Redesigning a minibinder against a bacterial phage virion morphogenesis protein

The surface that the binder covered on this phage virion morphogenesis protein combined a stretch of beta sheet with neighbouring helices and loops, and much of it was hydrophobic. The starting design, a minibinder of 84 residues, laid its first helix against the target's C-terminal helix, paired a strand with the edge of the sheet, and rested its second helix on the sheet's face.

Target sequence: MLRLEGALTELAEDAKDLEKAGAWQAVSVVLSDEFESLFEAQGGHRGPRWSRLSPVTVKQRTKKNLTPIRIGWATGRMATSLIEPTHPEAFELRTPNLFVRGTSVNARGVAYPAIFEAGRHGRQPPRPIVGRLFRTGNTRTAELIAEAVEEKVFKSLKGGGG

Starting binder sequence: LRELIIESLFDNARRLAEYYSRGGEPMPVYVPPNVGDIEDLKILEEFFREKAEAAKSEEARESWRRGAEEVERRIREAERRRRR

Backbone model:
């Protein structure tokens, strides 16, 4: 049994649809702020900074006249698409009880979102995004999301004249 | 309600970490599938499959399909728990 589903059963009928209550819009703002802080700090938000490219790797890409700036550029596309849900490569899905935010940036060989997060053996260290914001040692991101949902749900209940 | 949302978010993050560790890609970052019922998860699976159909490269199609498969796995798990 889903715990949140049980709690929502106890709420007023118009508060059972979290999208109609405005909860997902509030969550969207929280996530945008958290992603922005994370990328601006290069991972140093809610945890330690991400590992940098080695000087050897930067030198090799520069020598080949590959666009080594494309790692930062593709990371910038990924970052912008996570921060701004209106970005062409961003997507959101909102249902009465589910919110999804994501990115469709699939730059093979560079800044692939899952590869960026998990790393690639022998090529890239992991640079957690979801794993950073929802790390066991960081409850603040989850608290901000929960507070945003609670605020909108309770506002809907008060509007019922209670 | 607050505690239930927080627990669901950490459970989802754990599941995503497992998905990433199995080589799952691409990864939409999402919040939180466990607050929805099976119907909401089915909507999400359909959303990923529609994205796969609209994708312009084989890489993007495969990535969206892997995401849909992970959601399907979660649906089957939820159906087993609900039944017994």
């Amino acid at each position: 049994m889903l715990r949140l589903e049980g709690a929502l059963t106890e709420l007023a009928e118009d508060a059972k649809d979290l999208e109609k209550a405005g909860a997902w819009q509030a969550v969207s703002v929280v996530l945008s702020d958290e992603f922005e802080s994370l990328f601006e700090a290069q991972g140093g938000h809610r945890g330690p900074r991400w590992s940098r490219l080695s000087p050897v790797t930067v030198k090799q890409r520069t020598k080949k006249n590959l666009t080594p700036i494309r790692i930062g550029w593709a990371t910038g596309r990924m970052a912008t698409s996570l921060i701004e849900p209106t970005h062409p490569e961003a997507f959101e899905l909102r249902t009465p009880n589910l919110f999804v935010r994501g990115t469709s940036v699939n730059a093979r060989g560079v800044a692939y979102p899952a590869i960026f997060e998990a790393g690639r053996h022998g090529r890239q260290p992991p640079r957690p995004i979801v794993g950073r914001l929802f790390r066991t040692g960081n409850t603040r991101t989850a608290e901000l999301i929960a507070e945003a949902v609670e605020e909108k749900v309770f506002k809907s209940l008060k509007g019922g004249g209670g | 309600l607050r505690e239930l949302i927080i627990e669901s978010l950490f459970d989802n993050a754990r599941r995503l970490a497992e998905y990433y560790s199995r080589g799952g890609e691409p990864m939409p970052v999402y919040v939180p599938p466990n607050v929805g019922d099976i119907e909401d998860l089915k909507i999400l699976e359909e959303f990923f499959r529609e994205k796969a159909e609209a994708a312009k490269s084989e890489e993007a199609r495969e990535s969206w399909r892997r995401g849909a498969e992970e959601v399907e796995r979660r649906i089957r798990e939820a159906e087993r728990r609900r039944r017994r």

Every structure described here, and every gain, loss or lack of change in binding, was computed rather than measured. Each variant was built from the current lead, meaning the best design so far, and compared with it. Substitutions always refer to the binder.

The first variant combined Ile5Met, in the first helix, with Val29Leu, in the strand, and predicted binding was improved. Val29 had made a backbone hydrogen bond to the target's Arg101. In a shifted pose, Leu29 bonded to Thr103 instead and nestled among the target's Pro113, Glu117, Ile129 and Val130. Met5 kept the contact with the target's Val149 but lost Ala146. Leucine's longer reach into a largely nonpolar pocket was a plausible source of the gain, although neither substitution was tested alone. This variant became the current lead.

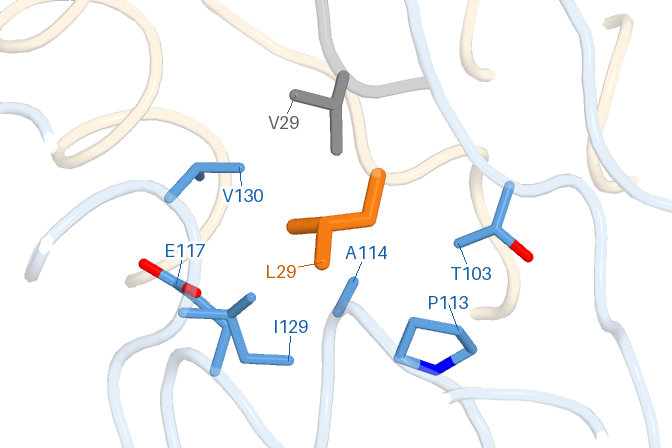
Val29Leu near the target's Thr103, Pro113, Glu117, Ile129 and Val130, with the old binder laid onto the new pose, the old side chain gray, the new one orange and target residues blue. Each close-up shows one of several predicted models, with close polar atoms joined by dashes; a bond that most other predictions lack is treated as absent in the text.

Pro26Phe and Met27Phe, in the loop before the strand, were together predicted to destabilize the complex severely. The original residues had touched the target's Tyr112 and Ala114, respectively. The binder moved, with Phe26 meeting the target's Ser104 and Phe27 lying against Leu82, Thr103, Pro113, Ile129 and Val130. Binder Leu29 lost both Pro113 and its bond to Thr103, suggesting that the new ring had competed for its pocket.

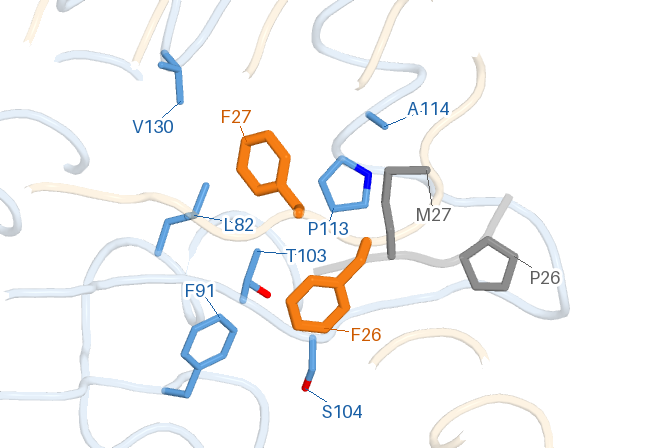
Met27Phe and Pro26Phe with the target's Leu82, Thr103, Ser104, Pro113 and Val130, the old binder superimposed on the new pose.

With Pro33Ile, further along the strand, predicted affinity was higher. Proline had only grazed the target's Leu98 and Phe99, whereas isoleucine lay against Trp24 and Phe99 and formed a backbone hydrogen bond with Phe99. Proline lacks the amide hydrogen used in strand pairing. Isoleucine has one, and its branched, nonpolar side chain suits both a strand and aromatic neighbours, so it probably helped in both ways. The current lead now carried Met5, Leu29 and Ile33.

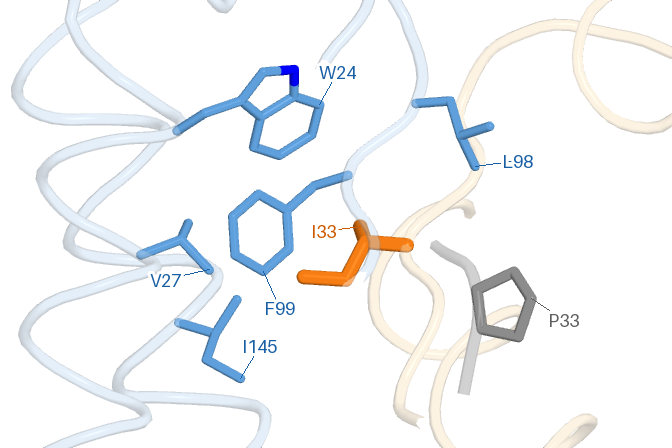
Pro33Ile beside the target's Trp24, Val27, Leu98, Phe99 and Ile145.

A variant with Leu1Ile and Arg2Lys at the N-terminus was predicted to bind more weakly. Position 1 made only glancing contact with either side chain. Lys2 stayed against the target's Ala146 and Glu150 but lacked the salt bridge that Arg2 had formed with Glu150. Arginine's broad guanidinium group may have engaged that carboxylate more readily, though the paired substitutions left the cause uncertain.

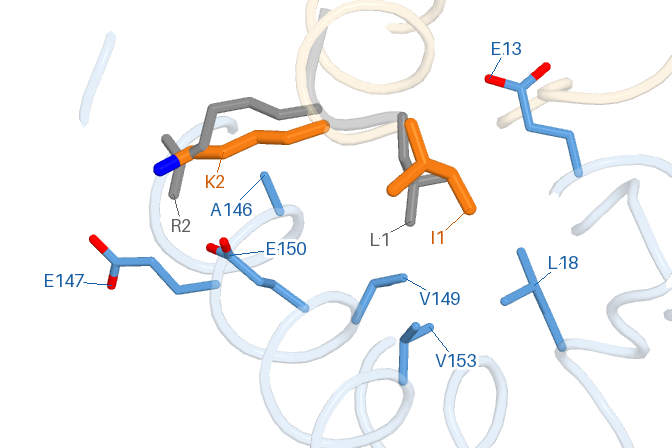
Arg2Lys and Leu1Ile with the target's Leu18, Ala146, Glu147, Val149 and Glu150.

Met5Ile together with Ile33Phe sharply reduced predicted binding. Ile5 touched the same target residues as Met5 did in the current lead, Ala146 and Val149. Phe33 kept the backbone bond to the target's Phe99 and the contact with Trp24, but its side chain left Phe99 for Ile145 and Val149. The ring may have been too bulky to sit where isoleucine had, but the reversal at position 5 could also have contributed.

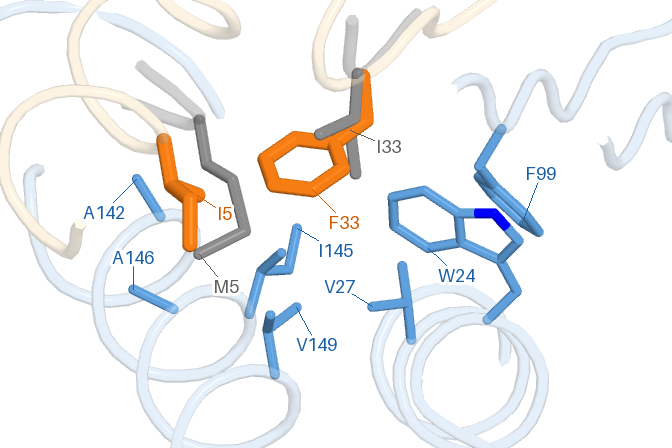
Ile33Phe and Met5Ile among the target's Trp24, Phe99, Ile145, Ala146 and Val149.

Pro32Phe, in the strand, left predicted binding essentially unchanged. Proline had lightly brushed the target's Phe99 and Val100, and phenylalanine settled against Leu98. The added hydrophobic contact brought no evident benefit, so the current lead kept its proline.

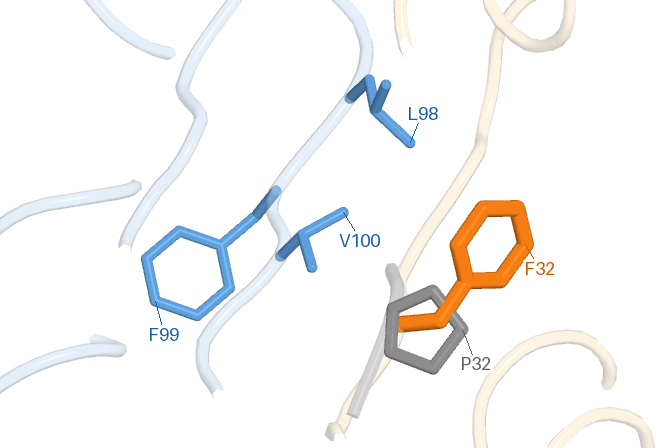
Pro32Phe next to the target's Leu98, Phe99 and Val100.

Predicted affinity was lower when Met27Val in the loop was paired with Asn34Ala at the end of the strand. Valine, like methionine, only skimmed the target's Ala111 and Ala114, but the adjacent binder Pro28 lost its contact with Phe91. Asn34 had rested on the target's Leu98, which the shorter alanine scarcely reached. Either loss of packing might have accounted for the decline.

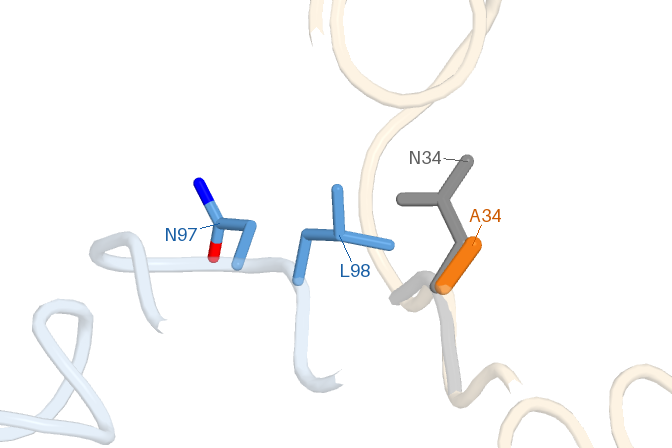
Asn34Ala alongside the target's Asn97 and Leu98.

Ile33Tyr, made on its own, was predicted to destabilize the complex. Tyrosine preserved the backbone bond to the target's Phe99 and still touched Trp24, but gave up side-chain packing with Phe99. Phenylalanine had lost the same contact, which supported the inference that this site accommodated a compact aliphatic group better than an aromatic ring.

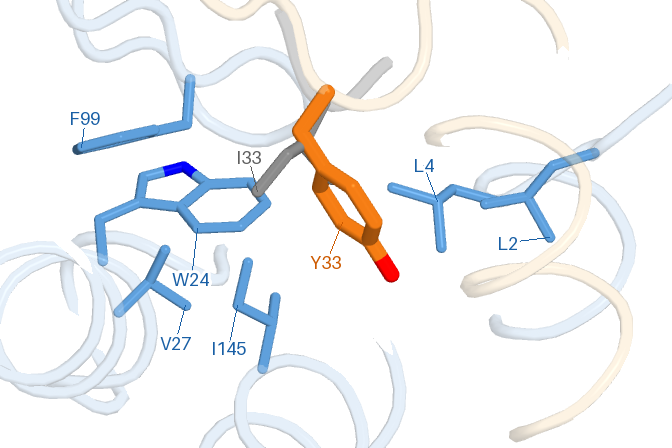
Ile33Tyr with the target's Trp24, Val27, Phe99 and Ile145.

For Ile33Glu, predicted affinity was far lower. The packing with the target's Trp24 and Phe99 disappeared along with the backbone bond, leaving glutamate without a stable partner, and the binder shifted. Burying a carboxylate among nonpolar side chains is costly, which probably explained why this part of the strand came away.

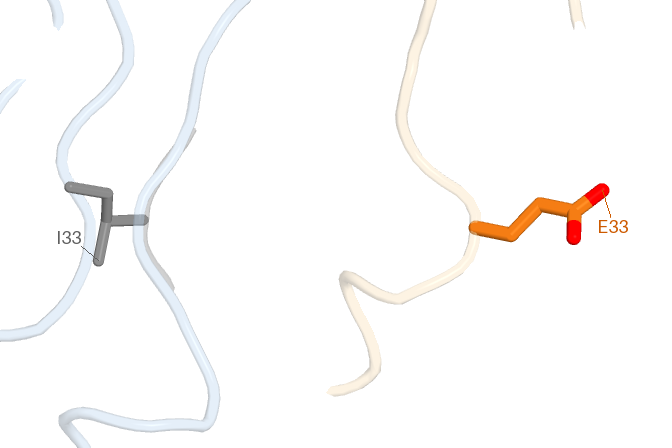
Ile33Glu, with the old binder overlaid on the new pose and no target residue near enough to be drawn.

The variant carrying Tyr30Trp and Ile33Pro, both in the strand, was predicted to bind much more weakly. Trp30 covered the target's Phe91 and Val100, as tyrosine had. Pro33 touched the target's Phe99 and Ile145 but lost Trp24 and the backbone bond. This agreed with the earlier comparison of proline and isoleucine, although any separate effect of the tryptophan remained unknown.

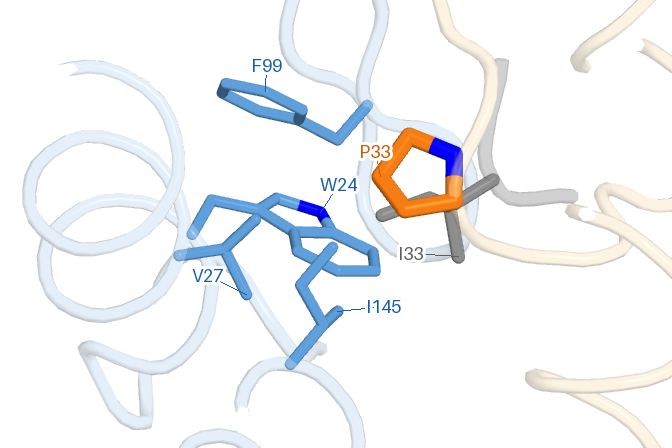
Ile33Pro near the target's Trp24, Val27, Phe99 and Ile145.

Trp64His, in the third helix, made no appreciable difference to predicted binding. Tryptophan had lain against the target's Phe91 and Ser104. The smaller, more polar histidine lost Phe91 but stayed beside Ser104 and formed a hydrogen bond to it. The two changes may have offset each other, and Trp64 was retained.

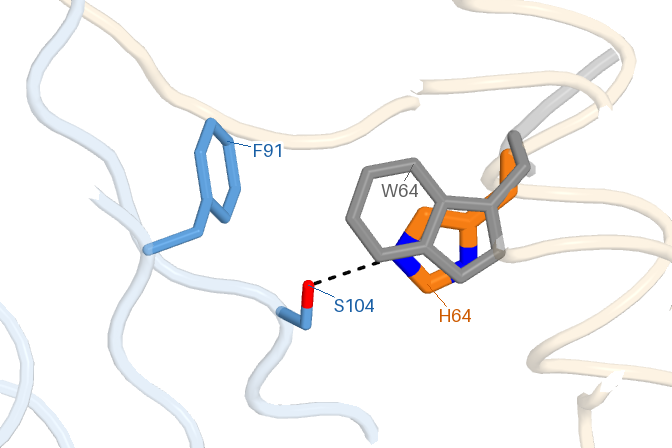
Trp64His with the target's Phe91 and Ser104.

After Asp40Ser, in the second helix, predicted affinity was about the same. Aspartate had sat at the fringe of the target's Thr95, Asn97 and Leu98. Serine made a hydrogen bond to Asn97 and touched Leu98, while binder Glu59 lost contact with the target's Gly109. An exposed hydrogen bond often gains little over one to water, which might explain why there was no advantage to carry forward.

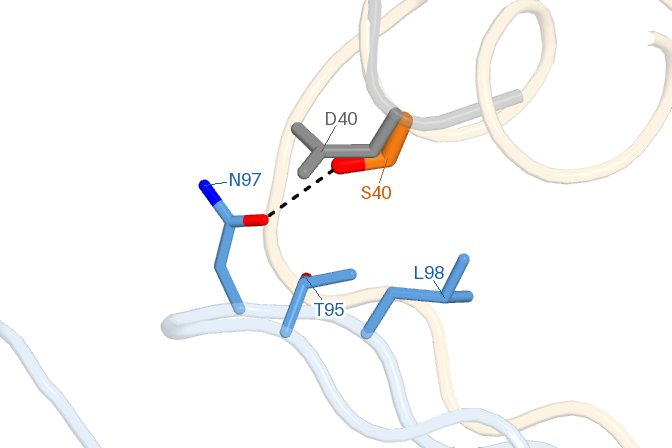
Asp40Ser beside the target's Thr95, Asn97 and Leu98.

Tyr20Gly, in the first helix, had little effect on predicted binding. The tyrosine had leaned on the target's Ala114 and Ala118, whereas glycine retained only a faint contact with Ala118. The contacts did not explain why so large a side chain could be spared. The current lead stayed as it was.

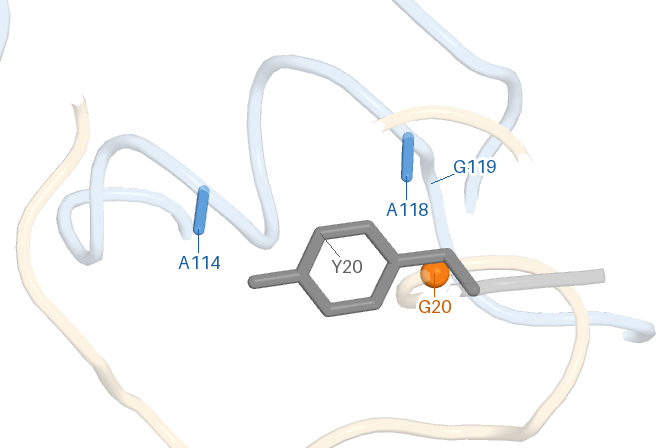
Tyr20Gly opposite the target's Ala114, Ala118 and Gly119.

Combining Leu29Ile in the strand with Val35Ala in the following loop greatly reduced predicted binding. Ile29 kept the backbone bond to the target's Thr103 and the contacts with Pro113 and Val130, but exchanged Glu117 and Ile129 for Ala114. Ala35 lost the packing and backbone bond that valine had made with the target's Asn97. Isoleucine, like the original Val29, branches close to the backbone and may have filled the pocket less well than leucine, but the loosened loop could have mattered as much.

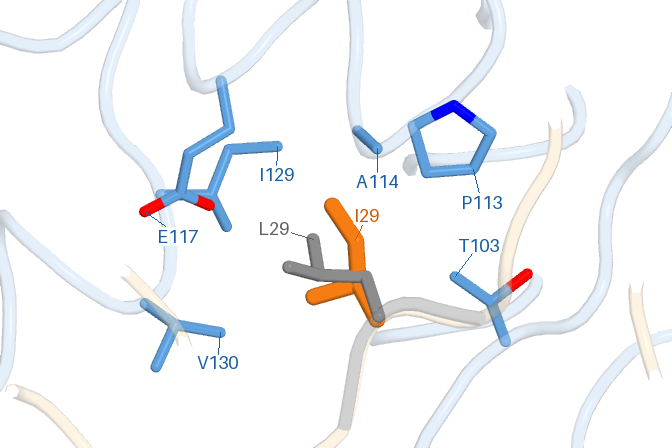
Leu29Ile among the target's Thr103, Pro113, Ala114, Glu117, Ile129 and Val130.

Ile33Met with Ile43Met gave a variant predicted to bind more weakly. In the second helix, Met43 touched the target's Thr95 just as isoleucine had. Met33 held on to the target's Phe99, backbone bond included, but traded Trp24 for Ile145. A flexible, unbranched chain may have fitted this site less snugly, though the two substitutions were not separated.

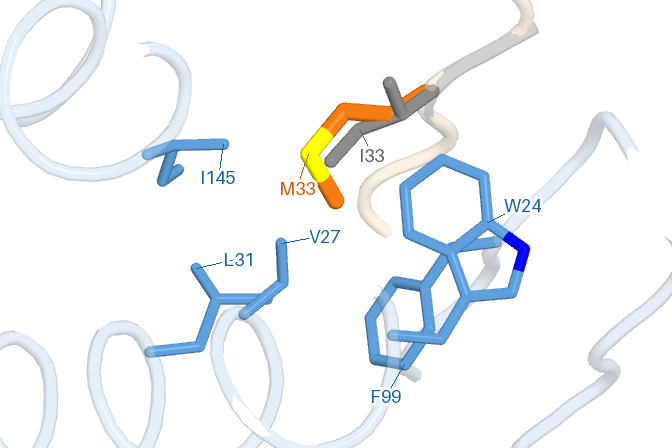
Ile33Met with the target's Trp24, Val27, Phe99 and Ile145.

With Asn12Leu, in the first helix, predicted binding was reduced. Asparagine had hardly reached the target's Val130, and leucine made firmer contact with it. This apparently favorable addition did not account for the result.

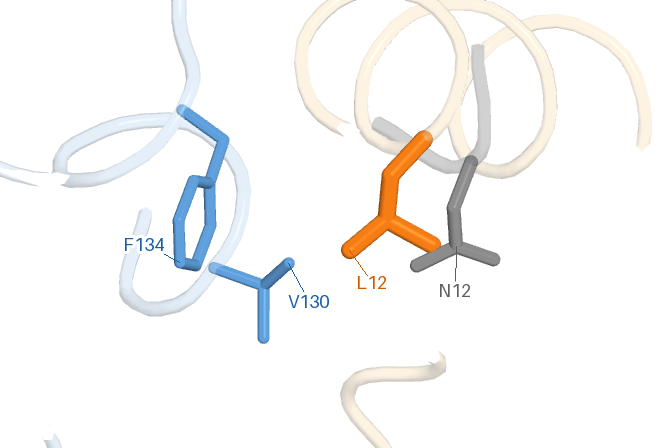
Asn12Leu near the target's Val130 and Phe134.

The best design overall was the lead carrying Ile5Met, Val29Leu and Pro33Ile. Its predicted binding was greatly improved over the starting design, and its interface was modelled with confidence.

Final binder sequence: LRELMIESLFDNARRLAEYYSRGGEPMPLYVPINVGDIEDLKILEEFFREKAEAAKSEEARESWRRGAEEVERRIREAERRRRR

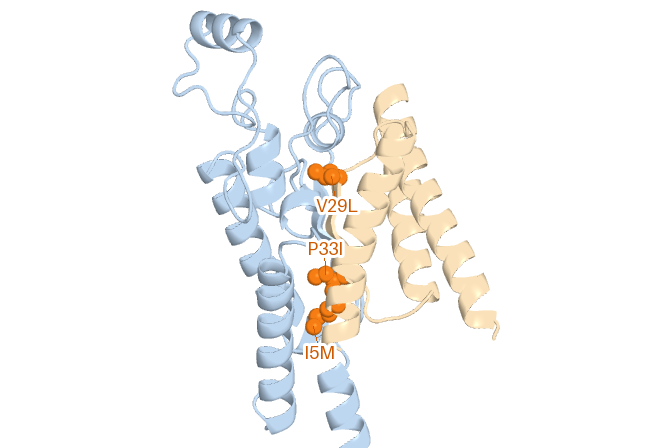
The final complex, with the target pale blue, the binder pale orange and the side chains that differ from the start shown as orange spheres.

Taken together, the predictions favored a binder strand and following loop paired with the target's backbone at Thr103, Arg101, Phe99 and Asn97, and anchored by well-fitted aliphatic side chains. The clearest preference was for isoleucine at binder position 33, against the target's Trp24 and Phe99. Variants with an aromatic ring, proline, methionine or especially glutamate there fared worse. Leucine at position 29, in the target's pocket of Pro113, Ile129 and Val130, also appeared favored, as did Met5, Arg2 opposite the target's Glu150, and Asn34 and Val35, although this evidence came from paired substitutions.

Around that strand, the model placed binder Leu9, Phe10 and Ala13 against the target's Phe134, and binder Leu44, Phe47 and Phe48 over the patch formed by the target's Phe91, Leu93 and Val100. These hydrophobic positions were never varied. Binder positions 20, 32, 40 and 64 tolerated the substitutions tried without benefiting from them. The predictions argued against paired aromatic rings at positions 26 and 27, leucine at position 12, and changes that broke the strand's backbone pairing, and they favored a close fit over added hydrophobic bulk.